User: The target is a cupin type-2 domain-containing protein from unclassified Candidatus Bathyarchaeota, possibly just one domain of it. Where does this nanobody sit on it?

Target: MEIIEYLDQPKFEFVSDVLGRVLINGKNMTFFIVEIPFGKNVPLHSHPHEQMGICLAGEAEFSNGIEKKIVRKGMVYRFEPNEKHEVRTINTDSSIFLDVFSPPRSEYIAMQKRFESVNH

Starting nanobody: QVQLAESGGGLVQPGGSLRLSCSASGGIDPNYIVGWYRQAPGKQRELVASIRLSSSGNTNYADSVKGRFTISRDNVEKRVYLEMNNLKPEDTAVYYCNAINLTGEYWGQGTQVTVSS

The predicted pose of the binder on its target:
């Protein structure tokens, strides 16, 4: 049994100006928090991992390169494997998302170790 | 989809220098993290140096190479370099370029560095 406080997990620069936290990297999935400041984005990309998530705070524009939708606190989403996606914070000082990947994104642990910067 | 290519390995005497180069097919993504790893025979692969290609340019080095190795980027040639100075026999290994972006993690085929009298 593994139990953590997510606010105690170290932050790292995930992409430019965007902070990430690896919460739990399990055998079959990764739990990951991303915080996107106002006007910043995780740029349009895709990956083979299925991704599900929930908006924990704030408001963002989600895009798959074809359509755009507004996601607010409490809204849940899924990206199919290799589905393109981009997320940009709008209207609020930041937005915060819990993302779940399967299979695991173990390379995020390496990113955290290399570039841990803000949680001390 | 991304393919990494290393160059610049070879044979050098102790105290000598080499410069490794890494390039990526499709060009350099500003969100890449590029690293150099090495693996000596019978040992686990270890991180040597890494650089974030964003405007921050943050770097990290293994303690065993601090002050001797420098990782850098060339935005014009779209390459990442590892300058290795004051080489020691213990630096003998296959050196691999590694990159992480939003899609995943990528590895080059490796380049041999041999430091011997």

Advisor: The site spans a target strand around F14, a stretch from V42 to S46, loop residue R105, and a helix bearing M111, R114 and F115. Numbering is sequential along each chain, not an antibody scheme. All structures and binding outcomes here are computed, not measured.

User: The first trial makes the binder swaps I33->N and R52->L. What happens?

Advisor: In CDR1, I33 rests against target M111, R114 and F115. In CDR2, R52 forms a salt bridge with target E13, hydrogen-bonds to the E13 and F14 backbone, and touches F115. The pair is predicted to bind far better and becomes the current lead. N33 hydrogen-bonds to target R114, L52 lies against R114, F115 and V118, and binder L53 picks up the strand. Leucine plausibly suits the helix's nonpolar surface, though neither swap is tested alone.

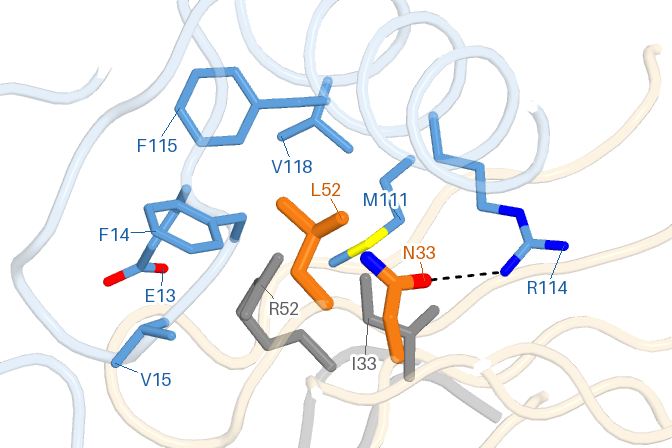
I33->N and R52->L near target E13, R114 and F115, with old side chains gray, new ones orange and target residues blue. Only one of the repeated predictions is pictured each time, with dashes for its possible hydrogen bonds; the description keeps to bonds found in a majority of the models.

User: What about L53->F with N98->M?

Advisor: L53 covers target E13, F14 and V15, while N98 in CDR3 hydrogen-bonds to target R114. The predicted loss is large, with no reliable placement of the nanobody. Phenylalanine may crowd the strand, and methionine lacks the amide that engages the arginine.

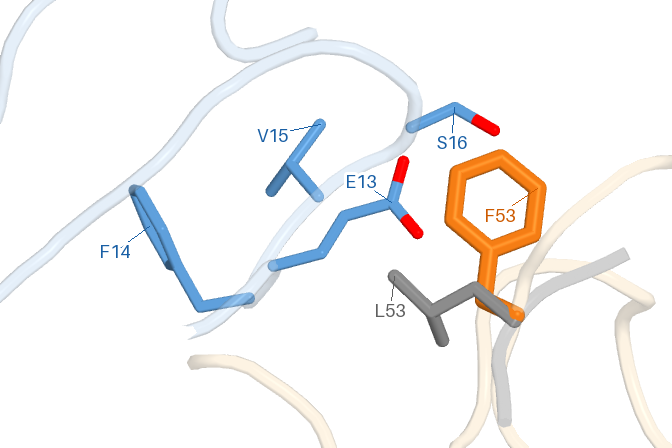
L53->F overlaid on the earlier pose, beside target E13 through S16.

User: And P30->E with L53->P?

Advisor: P30 has no steady partner, and L53 lies along the target strand. This is predicted to bind better, so both swaps enter the current lead. P53 keeps target F14 and V15, E30 grazes S16, and binder N31 gains a hydrogen bond to the S16 backbone, although binder L52 loses its helix contacts. Removing one proline and adding another may reshape the loops favorably.

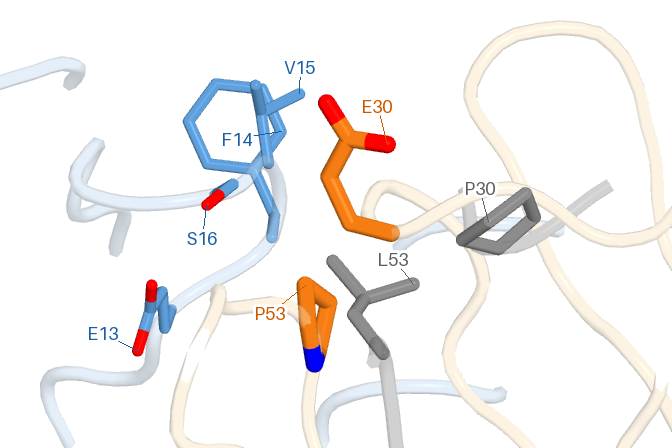
P30->E and L53->P beside target F14, V15 and S16.

User: How do N33->I and L102->I fare?

Advisor: N33 hydrogen-bonds to target R114. L102 sits among target F14, V15, V42, P43, H45 and Y108, its backbone bonded to target R105. Predicted binding is about the same, and the current lead stays. I33 trades hydrogen bonding for packing on target M111, R114 and F115, while I102 loses V42 and Y108. The gains and losses may cancel.

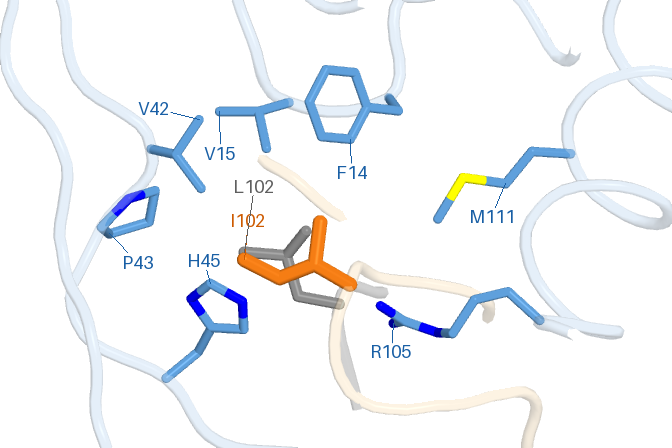
L102->I among target F14, V15, V42, P43 and H45.

User: What comes of N33->A and T103->P?

Advisor: N33 bonds to target R114, whereas T103 only brushes target S46 and E107. These swaps are expected to hurt badly, and no dependable complex emerges. Alanine loses the polar side chain, and proline may distort CDR3.

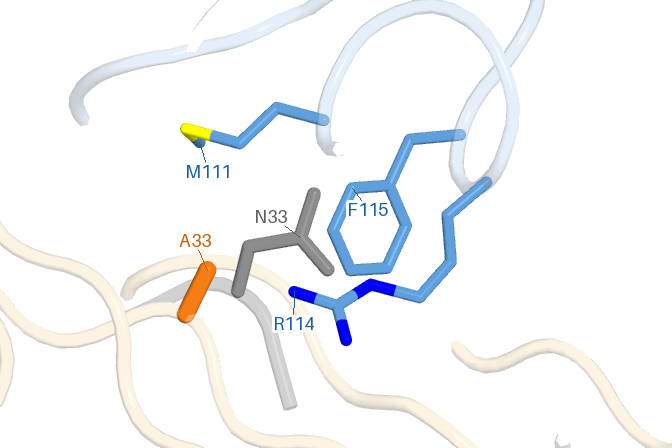
N33->A near target M111, R114 and F115.

User: Suppose the swaps are E30->P and L102->M?

Advisor: E30 skims target S16, and L102 fills the patch around target F14 and V42. The result is a large predicted loss. M102 keeps target V15, P43 and H45 but not F14, V42 or Y108, and binder Y37 loses its bond to target R114. P30 still skims S16 but might stiffen CDR1 unfavorably. This pair cannot show which swap is responsible.

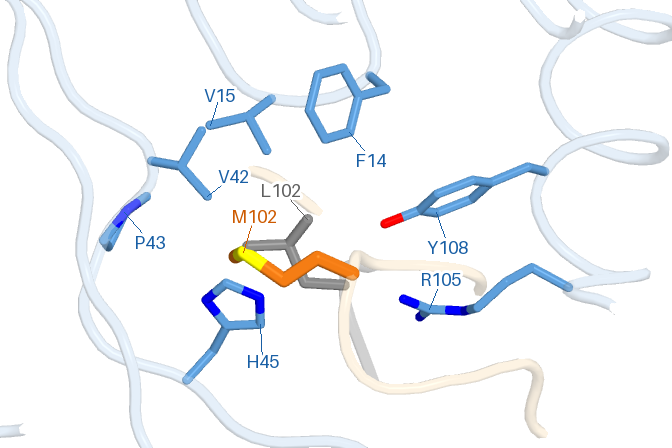
L102->M among target F14, V15, V42, H45 and Y108.

User: What do G35->D and T103->Y do?

Advisor: G35 scarcely reaches target R114, and T103 lightly meets target S46 and E107. The variant is predicted to bind far worse. D35 makes a salt bridge with R114, and Y103 packs against target H45 and S46 while bonding to the L44 backbone. However, binder Y37, L47 and S50 lose interactions with R114, suggesting that aspartate disturbs the arginine's existing fit.

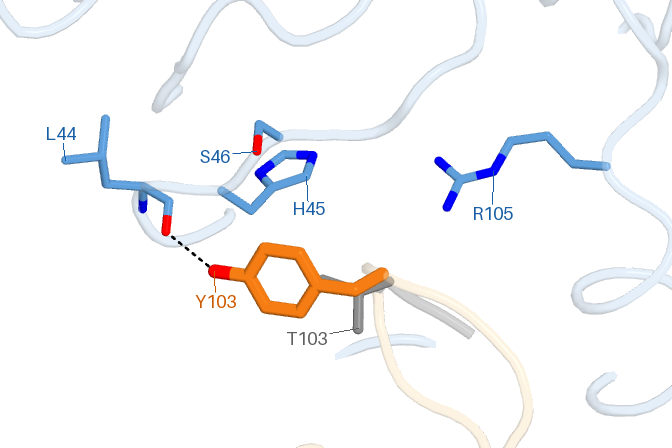
T103->Y beside target L44, H45 and S46.

User: How about N31->D and I100->L?

Advisor: N31 bonds to the target's S16 backbone, and I100 leans on target E107, A110, M111 and R114. Together they bring a predicted loss. D31 keeps that bond and adds one to the serine side chain, while L100 loses E107. Reduced helix coverage or the added charge may outweigh the new bonding.

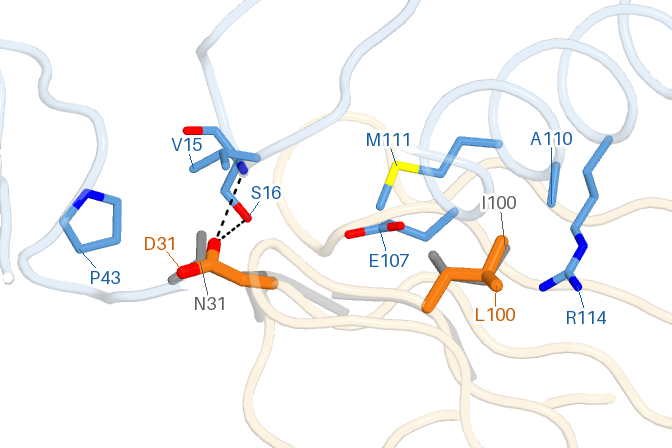
N31->D and I100->L with target S16, E107, A110 and M111.

User: And N33->R with S55->T?

Advisor: N33 engages target R114, and S55 just grazes target S16. Predicted binding is much worse, with no trustworthy pose. A long, positive side chain beside R114 could both crowd and repel it.

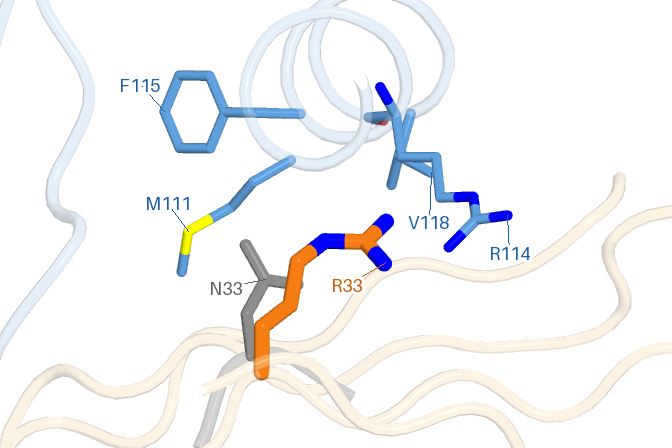
N33->R near target M111, R114 and F115.

User: What follows from I100->K and L102->W?

Advisor: I100 lies on the target helix, and L102 occupies the patch by target F14. The pair is expected to hurt greatly, and the nanobody's position becomes uncertain. Lysine may bury a charge near target R114, while tryptophan may be too bulky.

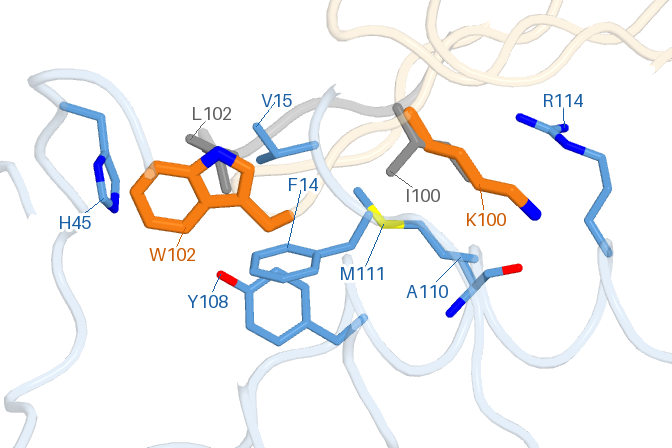
I100->K and L102->W overlaid on the earlier pose, near target F14, H45, M111 and R114.

User: What about I100->M and L102->M?

Advisor: I100 touches target E107, A110, M111 and R114, and L102 covers the target's F14 patch. This brings a predicted gain and becomes the current lead. M100 keeps those helix partners, M102 keeps the patch except Y108, and binder L52 regains target R114 and F115. Flexible methionines may settle in well together. Since L102->M also appears in a losing pair, the accompanying swap evidently matters.

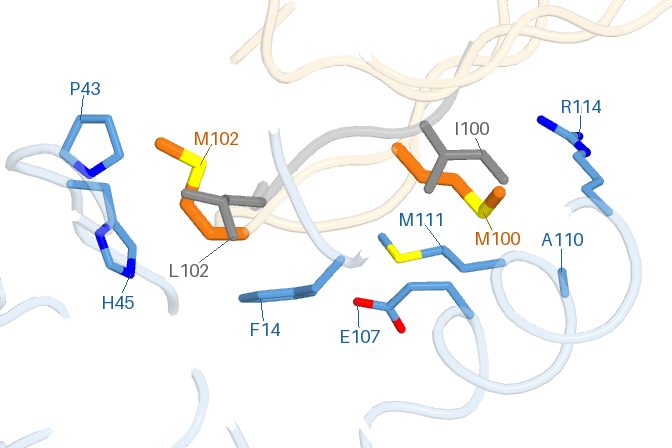
I100->M and L102->M against target F14, H45, E107, M111 and R114.

User: How does G35->V with N58->F turn out?

Advisor: G35 hardly meets target R114, while N58 rests on target V118. A large loss is predicted. F58 still touches only V118, and V35 presses on R114 as binder S50 and L52 lose it. As with aspartate, a side chain at binder position 35 may take space the arginine needs.

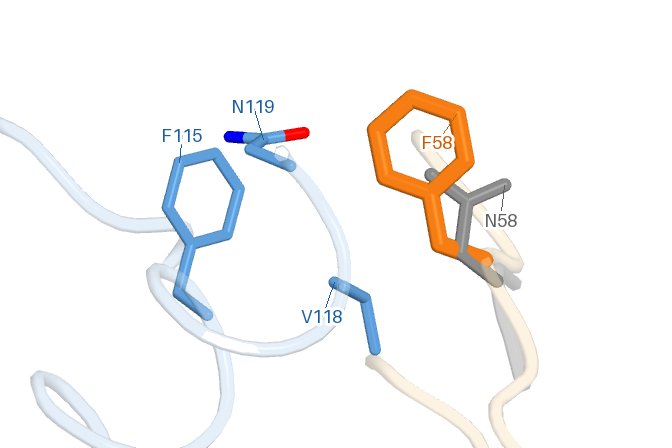
N58->F near target F115, V118 and N119.

User: And N33->I with M102->I?

Advisor: N33 hydrogen-bonds to target R114, and M102 contacts target F14, V15, V42, P43 and H45. This version is predicted to bind worse. I33 packs against target M111 and R114 without the bond, and I102 misses V42. The same residues made little difference earlier, but here isoleucine replaces methionine, whose longer reach may matter.

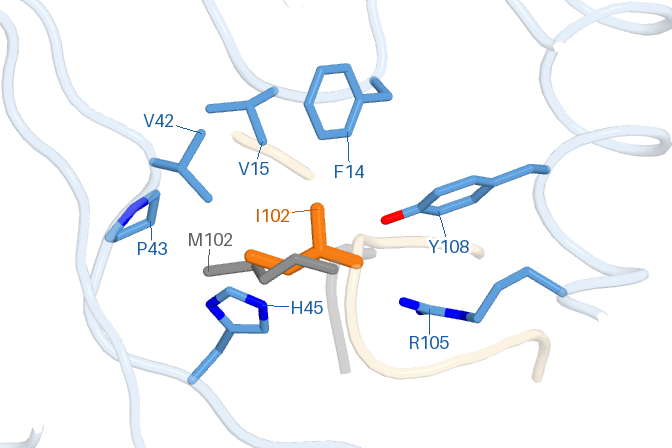
M102->I among target F14, V42, P43 and H45.

User: What happens with N31->P and T59->L?

Advisor: N31 touches target V15 and bonds to the S16 backbone, while T59 only brushes target V118. The swaps are expected to hurt substantially. P31 and L59 make only glancing contact, and binder P53 and S55 lose interactions along the strand, though binder E30 now bonds to S16. Proline cannot donate a hydrogen bond and may also bend the loop unfavorably.

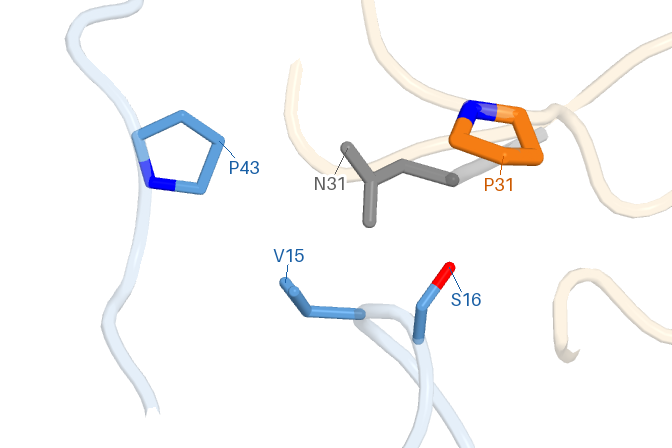
N31->P beside target V15, S16 and P43.

User: How do N33->L and G104->L compare?

Advisor: N33 holds target R114, and G104 sits at the fringe of target R105 and E107. They give a large predicted loss and no credible bound arrangement. Leucine cannot replace asparagine's hydrogen bond, and CDR3 may need glycine's flexibility.

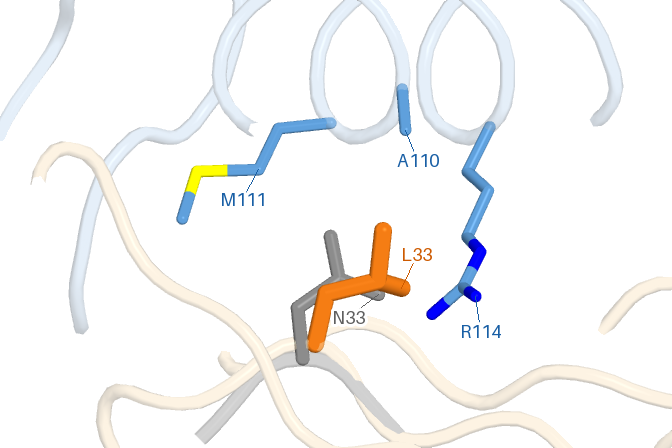
N33->L overlaid on the earlier pose, near target A110, M111 and R114.

User: What about N33->D and V34->Q?

Advisor: N33 bonds to target R114, which V34 scarcely contacts. The design is predicted to bind far worse. D33 gains a salt bridge with R114 and Q34 stays peripheral, so the local contacts don't explain it. Binder N31, P53 and S55 lose interactions around the target strand, perhaps reflecting a wider shift.

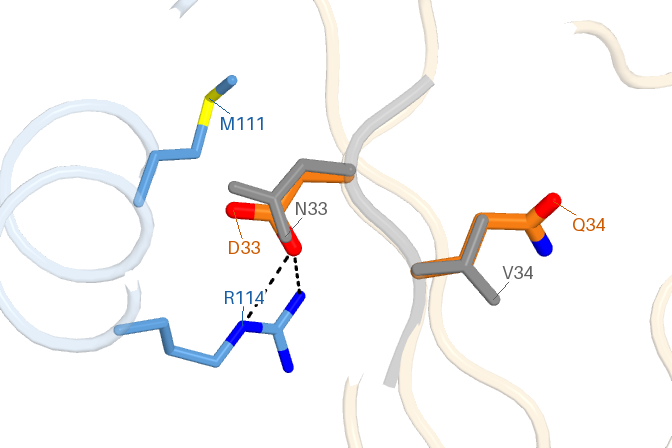
N33->D and V34->Q near target M111 and R114.

User: And S55->H with N98->D?

Advisor: S55 now hydrogen-bonds with target E13, S16 and D17, and N98 with target R114. The pair is expected to hurt. D98 forms a salt bridge with R114, but H55 only skims S16 and D17. Losing the small serine's bonding network probably costs more than the charge pair returns.

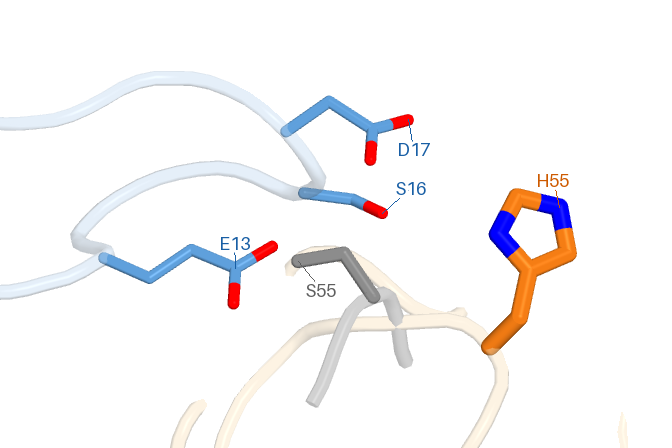
S55->H beside target E13, S16 and D17.

User: Which design comes out best overall?

Advisor: The current lead, carrying P30->E, I33->N, R52->L, L53->P, I100->M and L102->M. It is predicted to bind far better than the start, with a confidently modelled interface.

Final nanobody: QVQLAESGGGLVQPGGSLRLSCSASGGIDENYNVGWYRQAPGKQRELVASILPSSSGNTNYADSVKGRFTISRDNVEKRVYLEMNNLKPEDTAVYYCNAMNMTGEYWGQGTQVTVSS

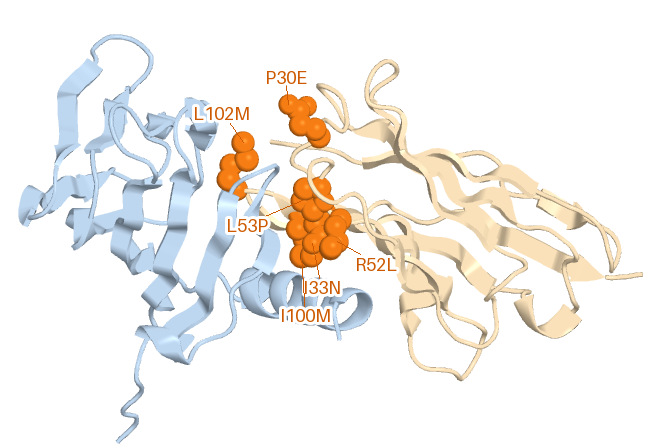
The whole final complex, with the target pale blue, the binder pale orange and side chains that differ from the start as orange spheres.

User: What does this target want from a binder?

Advisor: The predictions favor neutral hydrogen-bonding partners around target R114, supplied by binder N33, Y37 and N98, with G35 leaving room. They favor flexible nonpolar side chains in CDR3, with M100 on the target helix and M102 in the patch around target F14, V42 and H45. Binder L52 covers target F115 and V118, while compact binder residues N31, P53 and S55 follow the target from E13 to D17.

Every design adding an aspartate beside target R114 is predicted to bind worse, despite a salt bridge. The predictions also discourage positive charge at binder positions 33 and 100, large rings at 53, 55, 102 and 103, and proline at 31 or 103. Because the swaps come in pairs, each single-position preference remains an inference.